# Reading a nanobody interface on an ArsR-type protein

The starting design is a 121-residue nanobody that lays its CDR3 loop across the target's helices, while CDR1, CDR2 and part of the framework meet a helix end and the loop that follows it. The target is an HTH arsR-type domain-containing protein from unclassified Candidatus Peregrinibacteria.

Target sequence: MLSESHRQFLKTLGNPKRMELMLLLMQRPMTVTELMEKSDMEQSTVSHHLKRLKLCQFVKNKVNGKERIYSVNEETIEPLFRLMNKHVKKYCQRLCCQPS

Starting design: QVQLVESGGGLVQAGGSLRLSCAASGFTVSTGSFYWYRQAPGKEREWVAAIRRDGNRTRYADSVKGRFTISRDNAKNTVYLQMNSLKPEDTAVYYCNVDILVELLQLKEYWGQGTQVTVSA

Folding the sequences together gives this model.
Amino acid sequence: MLSESHRQFLKTLGNPKRMELMLLLMQRPMTVTELMEKSDMEQSTVSHHLKRLKLCQFVKNKVNGKERIYSVNEETIEPLFRLMNKHVKKYCQRLCCQPS
Amino acid sequence: QVQLVESGGGLVQAGGSLRLSCAASGFTVSTGSFYWYRQAPGKEREWVAAIRRDGNRTRYADSVKGRFTISRDNAKNTVYLQMNSLKPEDTAVYYCNVDILVELLQLKEYWGQGTQVTVSA
């Protein structure tokens, strides 16, 4: 049985916009401006989702001059994404993993 | 090996037009989200335009809206930047940039070498 913490963890990742930000940050650390440039999101939307991701420690930030730089939590979240990719690559050969 | 090669830069008079090309090799352009950036001497690199992996959505910096158009030609495996009504302030090295989805949860970023655009008064 999933705990409430596990449910909230999965719901946080289940949002398509938050997942897009995570994919961008998995490449390298980025500022809000860079995330806006590489996505279809306005600044308020990016900031909103980053706040949610930071509260759950999916991402961390650091001030660098005038801008905050966001990065993925490398201790837990980066390994999780690598495992998810491995699973999809190995097992998602059927239509259930195909986009509609 | 992924490679991006920009071309089509040059010298043009204000009010003129140029079409930049970004020829891709090592992957299919339909799998990448493409961006054009530019850098004028002594300035930081700035974002100019984006075309999403889906091919449906484009975005532009305010300074170029209505004058520049980014497009994709899957048959030639090339992304274009059509630049119209050029101004001297558009003078810069223009860079092609791509994020390729190599796994469901993994993007890889690549840059081209740049092509010079010079707009004379």
């Amino acid at each position: 049985m999933l705990s409430e913490s596990h449910r909230q963890f999965l719901k946080t990742l289940g949002n398509p916009k938050r997942m897009e930000l995570m994919l961008l940050l998995m490449q390298r650390p980025m500022t809000v401006t860079e995330l806006m440039e590489k996505s279809d999101m306005e600044q308020s939307t990016v900031s909103h989702h980053l706040k949610r991701l930071k509260l759950c420690q999916f991402v961390k930030n650091k001030v660098n001059g005038k801008e905050r730089i966001y990065s993925v939590n490398e201790e837990t979240i980066e390994p999780l994404f690598r495992l998810m990719n491995k699973h999809v690559k190995k097992y998602c050969q059927r239509l259930c993993c195909q986009p509609s | 090996q992924v490679q991006l090669v920009e071309s089509g830069g040059g010298l043009v008079q204000a009010g003129g037009s140029l079409r930049l090309s970004c020829a891709a090799s090592g992957f299919t352009v339909s799998t990448g989200s493409f961006y054009w950036y530019r850098q004028a001497p002594g300035k930081e690199r700035e974002w100019v335009a984006a075309i999403r992996r889906d091919g449906n959505r484009t975005r532009y910096a305010d300074s170029v809206k209505g004058r520049f158009t980014i497009s994709r030609d899957n048959a030639k495996n090339t992304v274009y930047l059509q630049m119209n009504s050029l101004k001297p302030e558009d003078t810069a090295v223009y860079y092609c940039n791509v994020d390729i989805l190599v796994e469901l949860l993994q993007l890889k970023e690549y840059w081209g070498q740049g092509t010079q655009v010079t707009v004379s008064a």

Numbering runs sequentially along each chain, without an antibody scheme. Binder Leu104, Leu105 and Leu107 cover a largely hydrophobic surface that includes target Leu23, Phe81 and Val88. Binder Tyr35, Asn97, Asp99 and Glu109 surround target Lys38, and the arginines of CDR2 gather near target Asp40.

All structures and binding effects here are predictions, not measurements, and may be mistaken. Each variant edits the current lead, the best binder so far.

## The CDR2 edge and the CDR3 tip

Problem: What happens to binding in the variant with D54S and Q106L?

Solution: It is predicted to stay put. Position 54 in CDR2 has no lasting contact with either side chain, and position 106 in CDR3 only grazes target Leu23 and Asn85 before and after. The starting design remains the current lead.

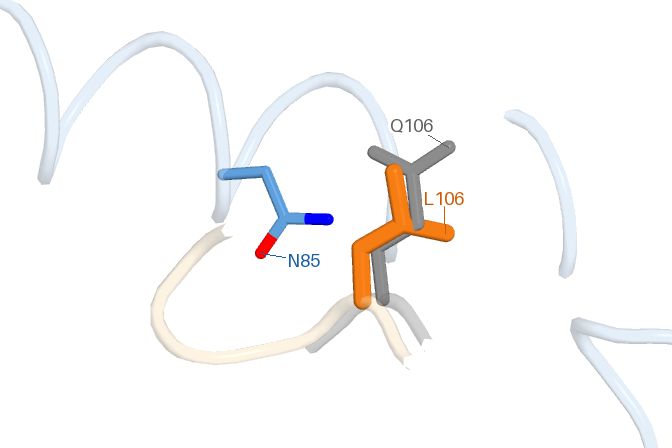
Q106L beside target Asn85, with the old side chain in gray, the new one in orange and the target in blue. These views use one predicted model apiece and draw its polar contacts as dashes; the text counts only contacts that most of the models share.

Problem: What's R52N likely to do to binding?

Solution: Likely nothing, by prediction, so the edit is not kept. Binder Arg52 forms a salt bridge with target Glu20, hydrogen-bonds to the Lys38 backbone and rests against Asp40. The shorter asparagine gives all this up at no apparent cost.

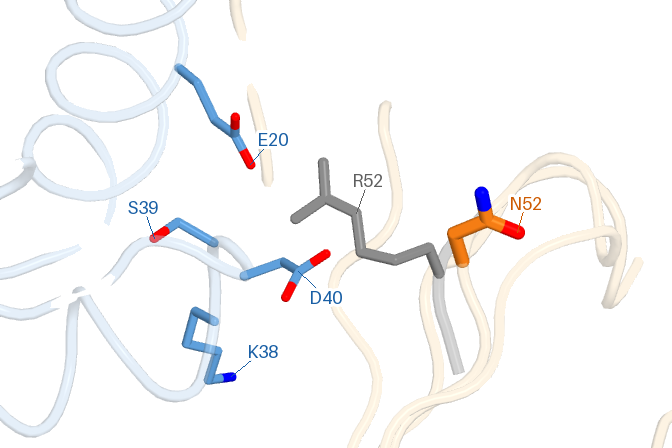
R52N with target Glu20, Lys38, Ser39 and Asp40.

Problem: Does the L104P variant hold on to the target more tightly?

Solution: Seemingly yes; predicted binding improves, and this becomes the current lead. Leucine and proline both lie against target Val88, so contacts do not explain the gain. Proline restricts the backbone and may steady the CDR3 tip in a suitable shape.

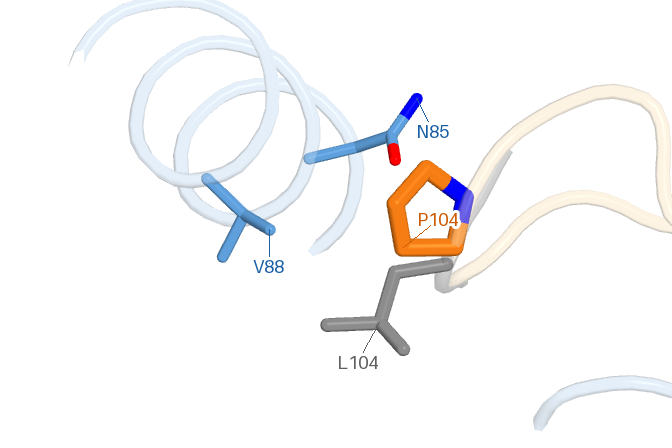
L104P with target Asn85 and Val88.

Problem: True or false: R52T strengthens binding to the target.

Solution: False; predicted binding gets much weaker, and the edit is dropped. Threonine loses the salt bridge to target Glu20 and the hydrogen bond to the Lys38 backbone. Asparagine loses these harmlessly, however, so the missing contacts alone cannot explain the fall.

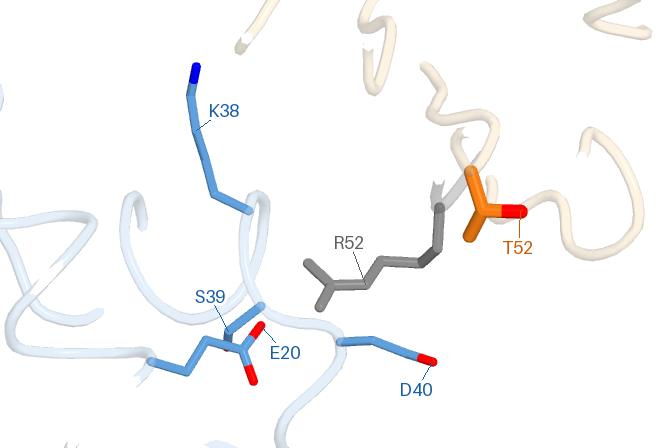
R52T with target Glu20, Lys38, Ser39 and Asp40.

Problem: What happens to binding when L101F and Q106L come together?

Solution: It is expected to go up, and both edits join the current lead. Binder Phe101 reaches target Leu23, whereas Leu101 has no stable partner, and binder Leu106 settles against target Asn85. Binder Glu103 and Pro104 also gain contacts, while Leu105 leaves target Met19 and Leu23. The larger ring plausibly covers hydrophobic surface better, but neither edit is tested alone.

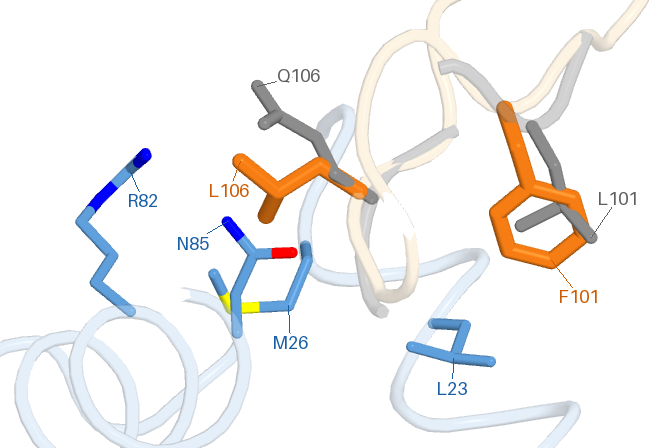
L101F and Q106L with target Leu23, Met26, Arg82 and Asn85.

## Around target Glu37 and along CDR3

Problem: What are F34M and R52Y likely to do to binding?

Solution: They are predicted to diminish it, and neither is kept. Position 34 in CDR1 has no steady contact either way. Binder Tyr52 stays against target Asp40 but trades the Glu20 salt bridge for a hydrogen bond to the Glu37 backbone. Binder Tyr37 and Arg59 lose hydrogen bonds, suggesting a disturbed polar network.

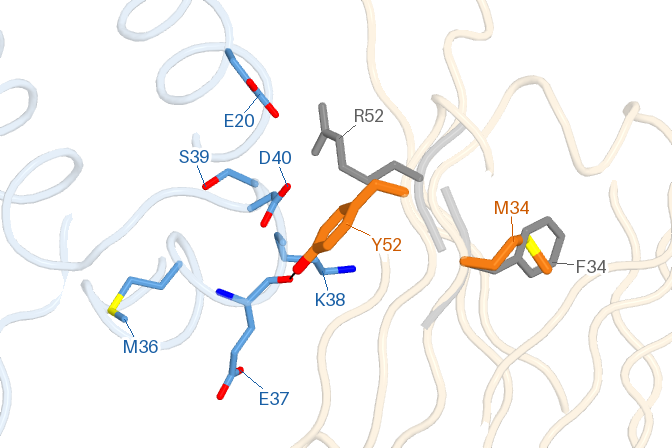
R52Y and F34M with target Glu20 and Met36 through Asp40.

Problem: Does the variant with A50N and F101S grip more tightly?

Solution: Seemingly not; its modelled grip loosens greatly, and the current lead stands. Position 50 in CDR2 still only skims the target near Glu37. Small, polar Ser101 loses the ring's contact with target Leu23, and binder Pro104 and Leu106 lose packing too. That fits a supporting role for Phe101, although A50N may share the blame.

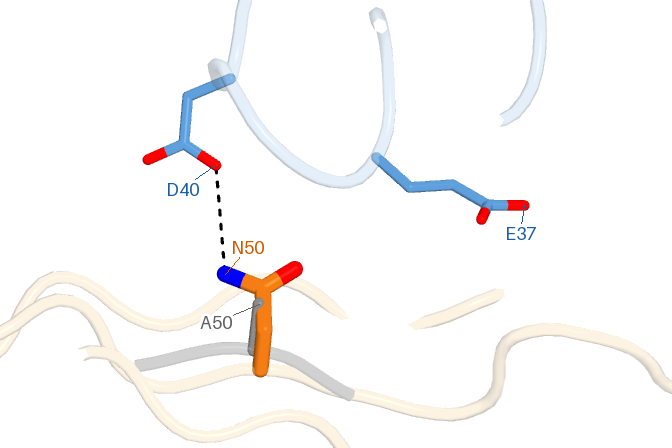
A50N with target Glu37 and Asp40.

Problem: True or false: Y35S with L106Y strengthens binding.

Solution: False; computed binding gets weaker, so both are set aside. Binder Tyr35 lies along target Lys38 and hydrogen-bonds to its backbone, which serine seems too short to do. Binder Tyr106 still meets target Asn85, but binder Pro104 comes off target Val88 and Lys89. Either edit could be responsible.

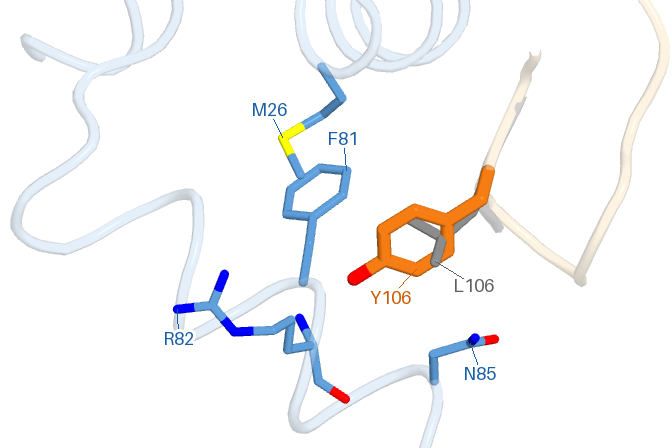
L106Y with target Met26, Phe81, Arg82 and Asn85.

Problem: What happens to binding in the variant with D54S and P104L?

Solution: It is predicted to go down, and the current lead stays. Position 54 still has no steady partner. The restored Leu104 keeps target Val88 but misses Lys89, and binder Glu103 and Leu106 lose their hold on target Asn85. Given the earlier result for L104P alone, removing proline is the likelier cause.

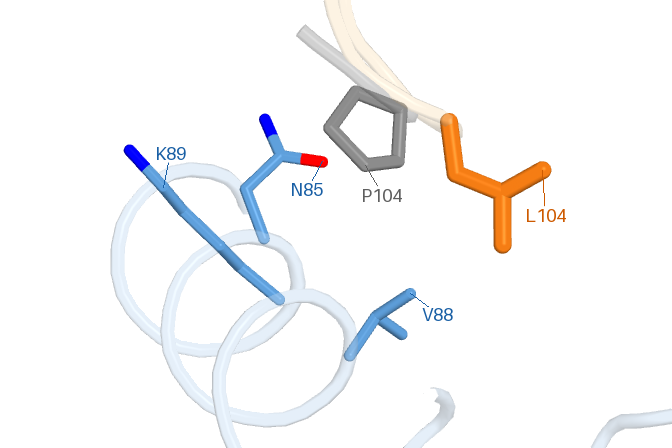
P104L with target Asn85, Val88 and Lys89.

Problem: What are L107F and K108A likely to do to binding?

Solution: They are expected to diminish it sharply, and are discarded. Like leucine, Phe107 meets target Leu23, Leu24 and Gln27, while position 108 stays marginal. However, binder Phe101 loses target Leu23, and the backbone of binder Glu109 loses its hydrogen bond to target Gln27. The added ring may crowd the loop, though its effect is not isolated.

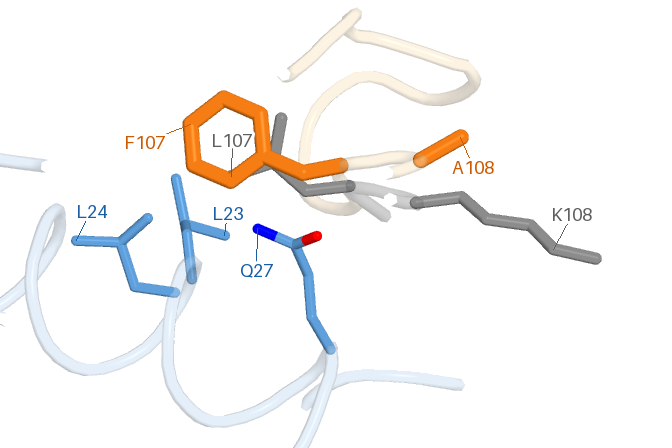
L107F and K108A with target Leu23, Leu24 and Gln27.

Problem: Does the variant with E103I and L106M hold on more tightly?

Solution: Seemingly not; its predicted grip is far looser, so neither edit survives. Binder Glu103 hydrogen-bonds to target Asn85 and pairs with the positive Lys89. Isoleucine touches both but can supply neither interaction, and Met106 only brushes target Asn85. Lost polar pairing and looser packing may both contribute.

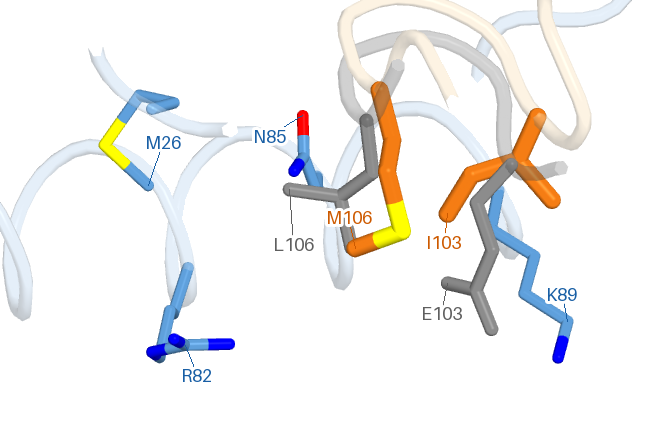
E103I and L106M with target Met26, Arg82, Asn85 and Lys89.

## The charges at target Lys38 and Asp40

Problem: True or false: Y35E with E109T strengthens binding.

Solution: False; predicted binding gets far weaker, and the current lead is unchanged. The edits remove the tyrosine lying on target Lys38 and the glutamate that pairs with target Arg28 and Lys38. The variant cannot be placed reliably on the target, so its new contacts are unknown.

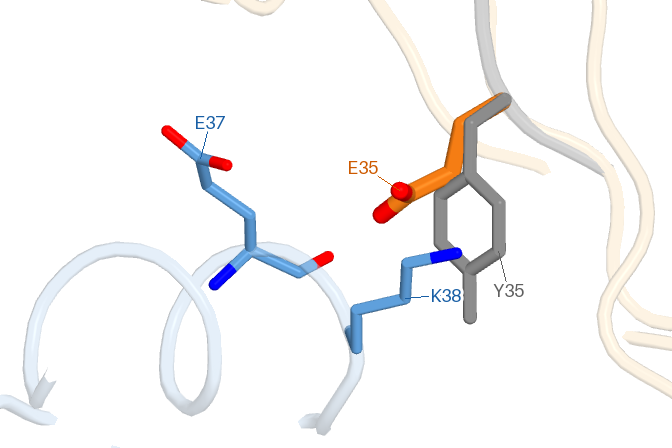
Y35E with target Glu37 and Lys38, the variant overlaid on the current lead's pose.

Problem: What happens to binding with D99N and P104A?

Solution: It is computed to go down, and both are left behind. Neutral Asn99 loses the aspartate's salt bridge and packing with target Lys38. Ala104 keeps target Val88 but not Lys89, and lacks proline's rigidity. This variant cannot separate the two effects.

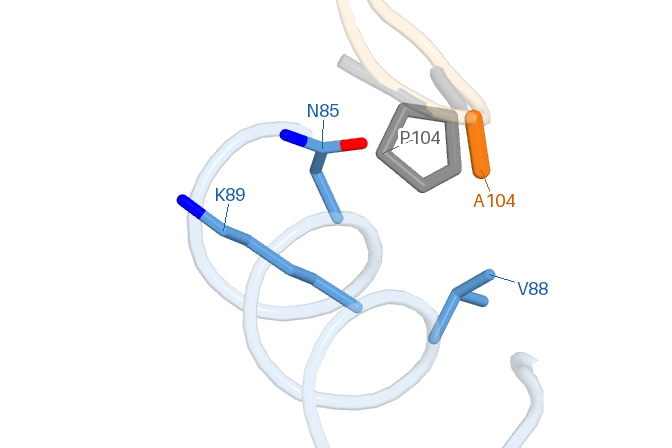
P104A with target Asn85, Val88 and Lys89.

Problem: What's R57L likely to do to binding?

Solution: Likely diminish it, by prediction, so it is not kept. Binder Arg57 in CDR2 forms a salt bridge with target Asp40, whereas leucine merely leans on it. Binder Leu106 also slips off target Asn85. A greasy side chain is probably a poor neighbor for a carboxylate, which prefers water or polar partners.

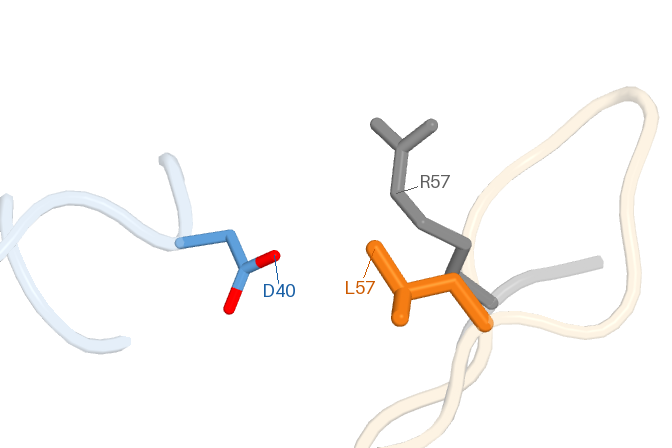
R57L with target Asp40.

Problem: Does the variant with R52F and E109S hold the target more tightly?

Solution: Seemingly not; its modelled grip stays similar, and the current lead remains. Salt bridges to target Glu20, Arg28 and Lys38 disappear, but Phe52 spreads over target Lys38, Ser39 and Asp40. Binder Trp47 and Arg59 find new hydrogen bonds to the target backbone as others break. Gains may roughly offset losses.

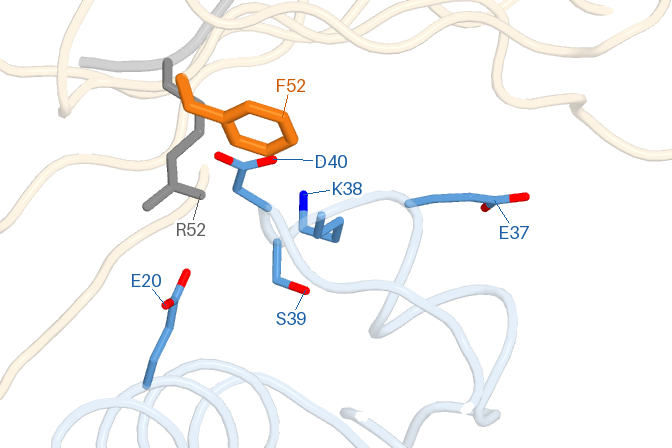
R52F with target Glu20 and Glu37 through Asp40.

## CDR3 against the target helices

Problem: True or false: R57Q with L105M strengthens binding.

Solution: True, predicted binding improves, and both edits enter the current lead. Met105 keeps leucine's contacts with target Met84 and Asn85 and adds Leu23, Phe81 and Val88. Gln57 gives up the salt bridge to target Asp40, against which binder Arg59 now rests. Flexible methionine may fit the hydrophobic surface better, but the credit belongs to the pair.

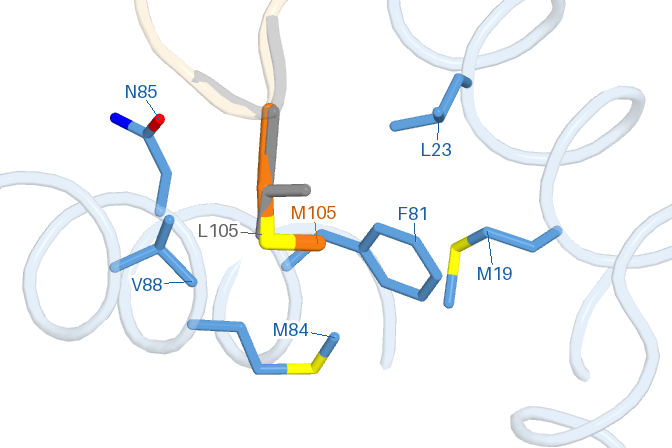
L105M with target Met19, Leu23, Phe81, Met84, Asn85 and Val88.

Problem: What happens to binding in the L106G variant?

Solution: It is predicted to fall steeply, so leucine stays. Glycine has no side chain to set against target Asn85. Binder Phe101 moves from target Leu23 to Asn85 and Lys89, and binder Glu103 loses its bonds to those two residues. Glycine's backbone freedom may let the loop rearrange.

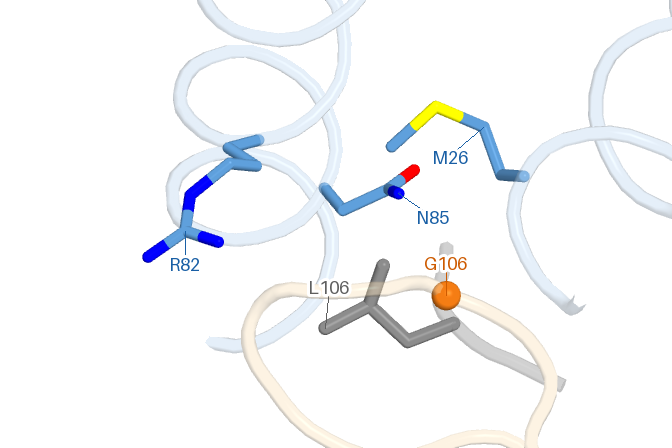
L106G with target Met26, Arg82 and Asn85.

Problem: What are P104Q and L107T likely to do to binding?

Solution: They are expected to diminish it greatly, and are dropped. Gln104 leaves target Val88 and Lys89, while Thr107 replaces packing against target Leu23, Leu24 and Gln27 with a hydrogen bond to Gln27. The nanobody shifts, breaking bonds to target Glu20, Glu37 and Lys38. Together, these polar replacements appear to unseat CDR3.

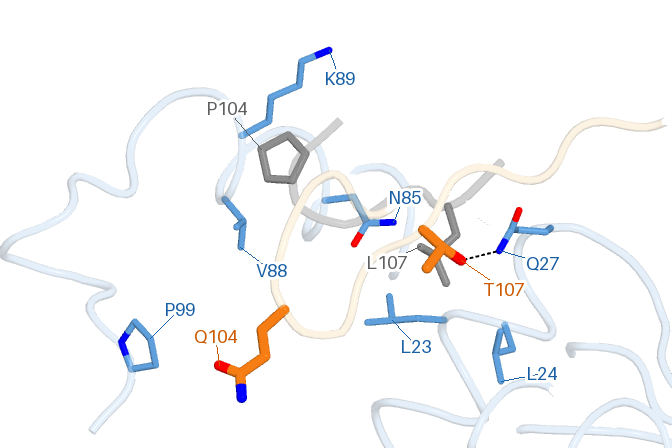
L107T and P104Q with target Leu23, Leu24, Gln27, Asn85, Val88, Lys89 and Pro99.

Problem: Does the D99T variant hold on more tightly?

Solution: Seemingly not; its predicted grip stays similar, and the edit is not adopted. Threonine only grazes target Gln27 and Lys38, losing the aspartate's hydrogen bond and salt bridge, while binder Gln57 gains a hydrogen bond to target Asp40. The charge at 99 looks dispensable here, which cautions against blaming D99N for the earlier loss.

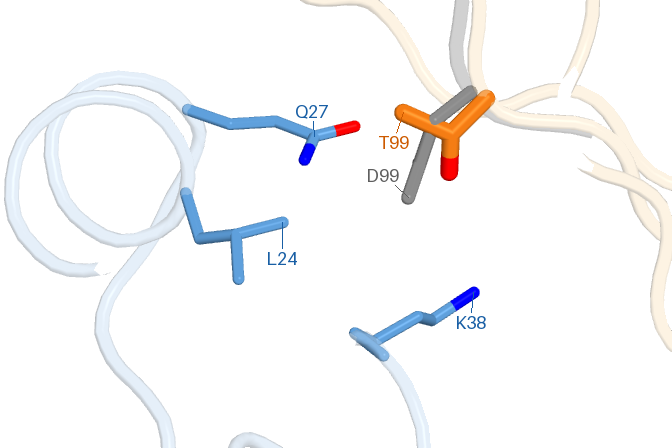
D99T with target Leu24, Gln27 and Lys38.

## The whole interface

The best design carries R57Q, L101F, L104P, L105M and Q106L. It is predicted to bind far better than the start, with a confidently modelled interface.

Final design: QVQLVESGGGLVQAGGSLRLSCAASGFTVSTGSFYWYRQAPGKEREWVAAIRRDGNQTRYADSVKGRFTISRDNAKNTVYLQMNSLKPEDTAVYYCNVDIFVEPMLLKEYWGQGTQVTVSA

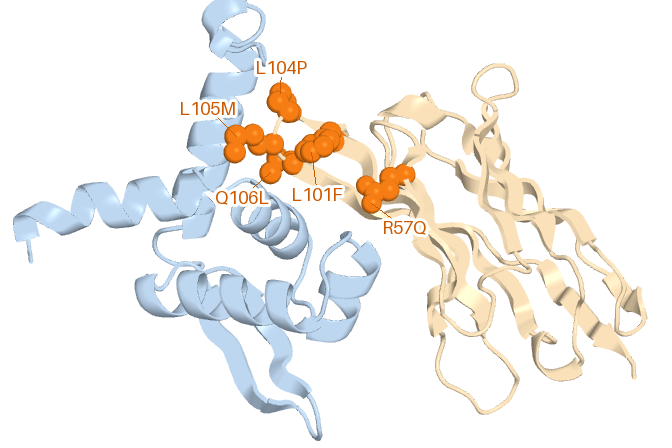
The final complex, with the target in pale blue, the binder in pale orange and the side chains that differ from the start as orange spheres.

What does this target want? The predictions favor a well-shaped, hydrophobic CDR3 over target Leu23, Leu24, Phe81, Met84, Asn85 and Val88. In the binder, that means phenylalanine at 101, proline at 104, methionine at 105 and leucines at 106 and 107, with Glu103 facing target Lys89. Single edits support Pro104 over leucine and Leu106 over glycine; the other preferences rest on paired edits.

On the polar side, the predictions favor keeping binder Tyr35 against target Lys38, with binder Tyr37, Trp47 and Arg59 lining the target from Met36 to Asp40. Position 57 appears to suit a polar side chain. Individual salt bridges from binder positions 52, 99 and 109 can be spared in some settings, although the replacement matters, as threonine at 52 shows.

The designs predicted to fare best avoid leucine at 57, glycine at 106, and combinations that put a ring at 107, remove Tyr35 or Glu103, or turn the hydrophobic contacts of CDR3 polar.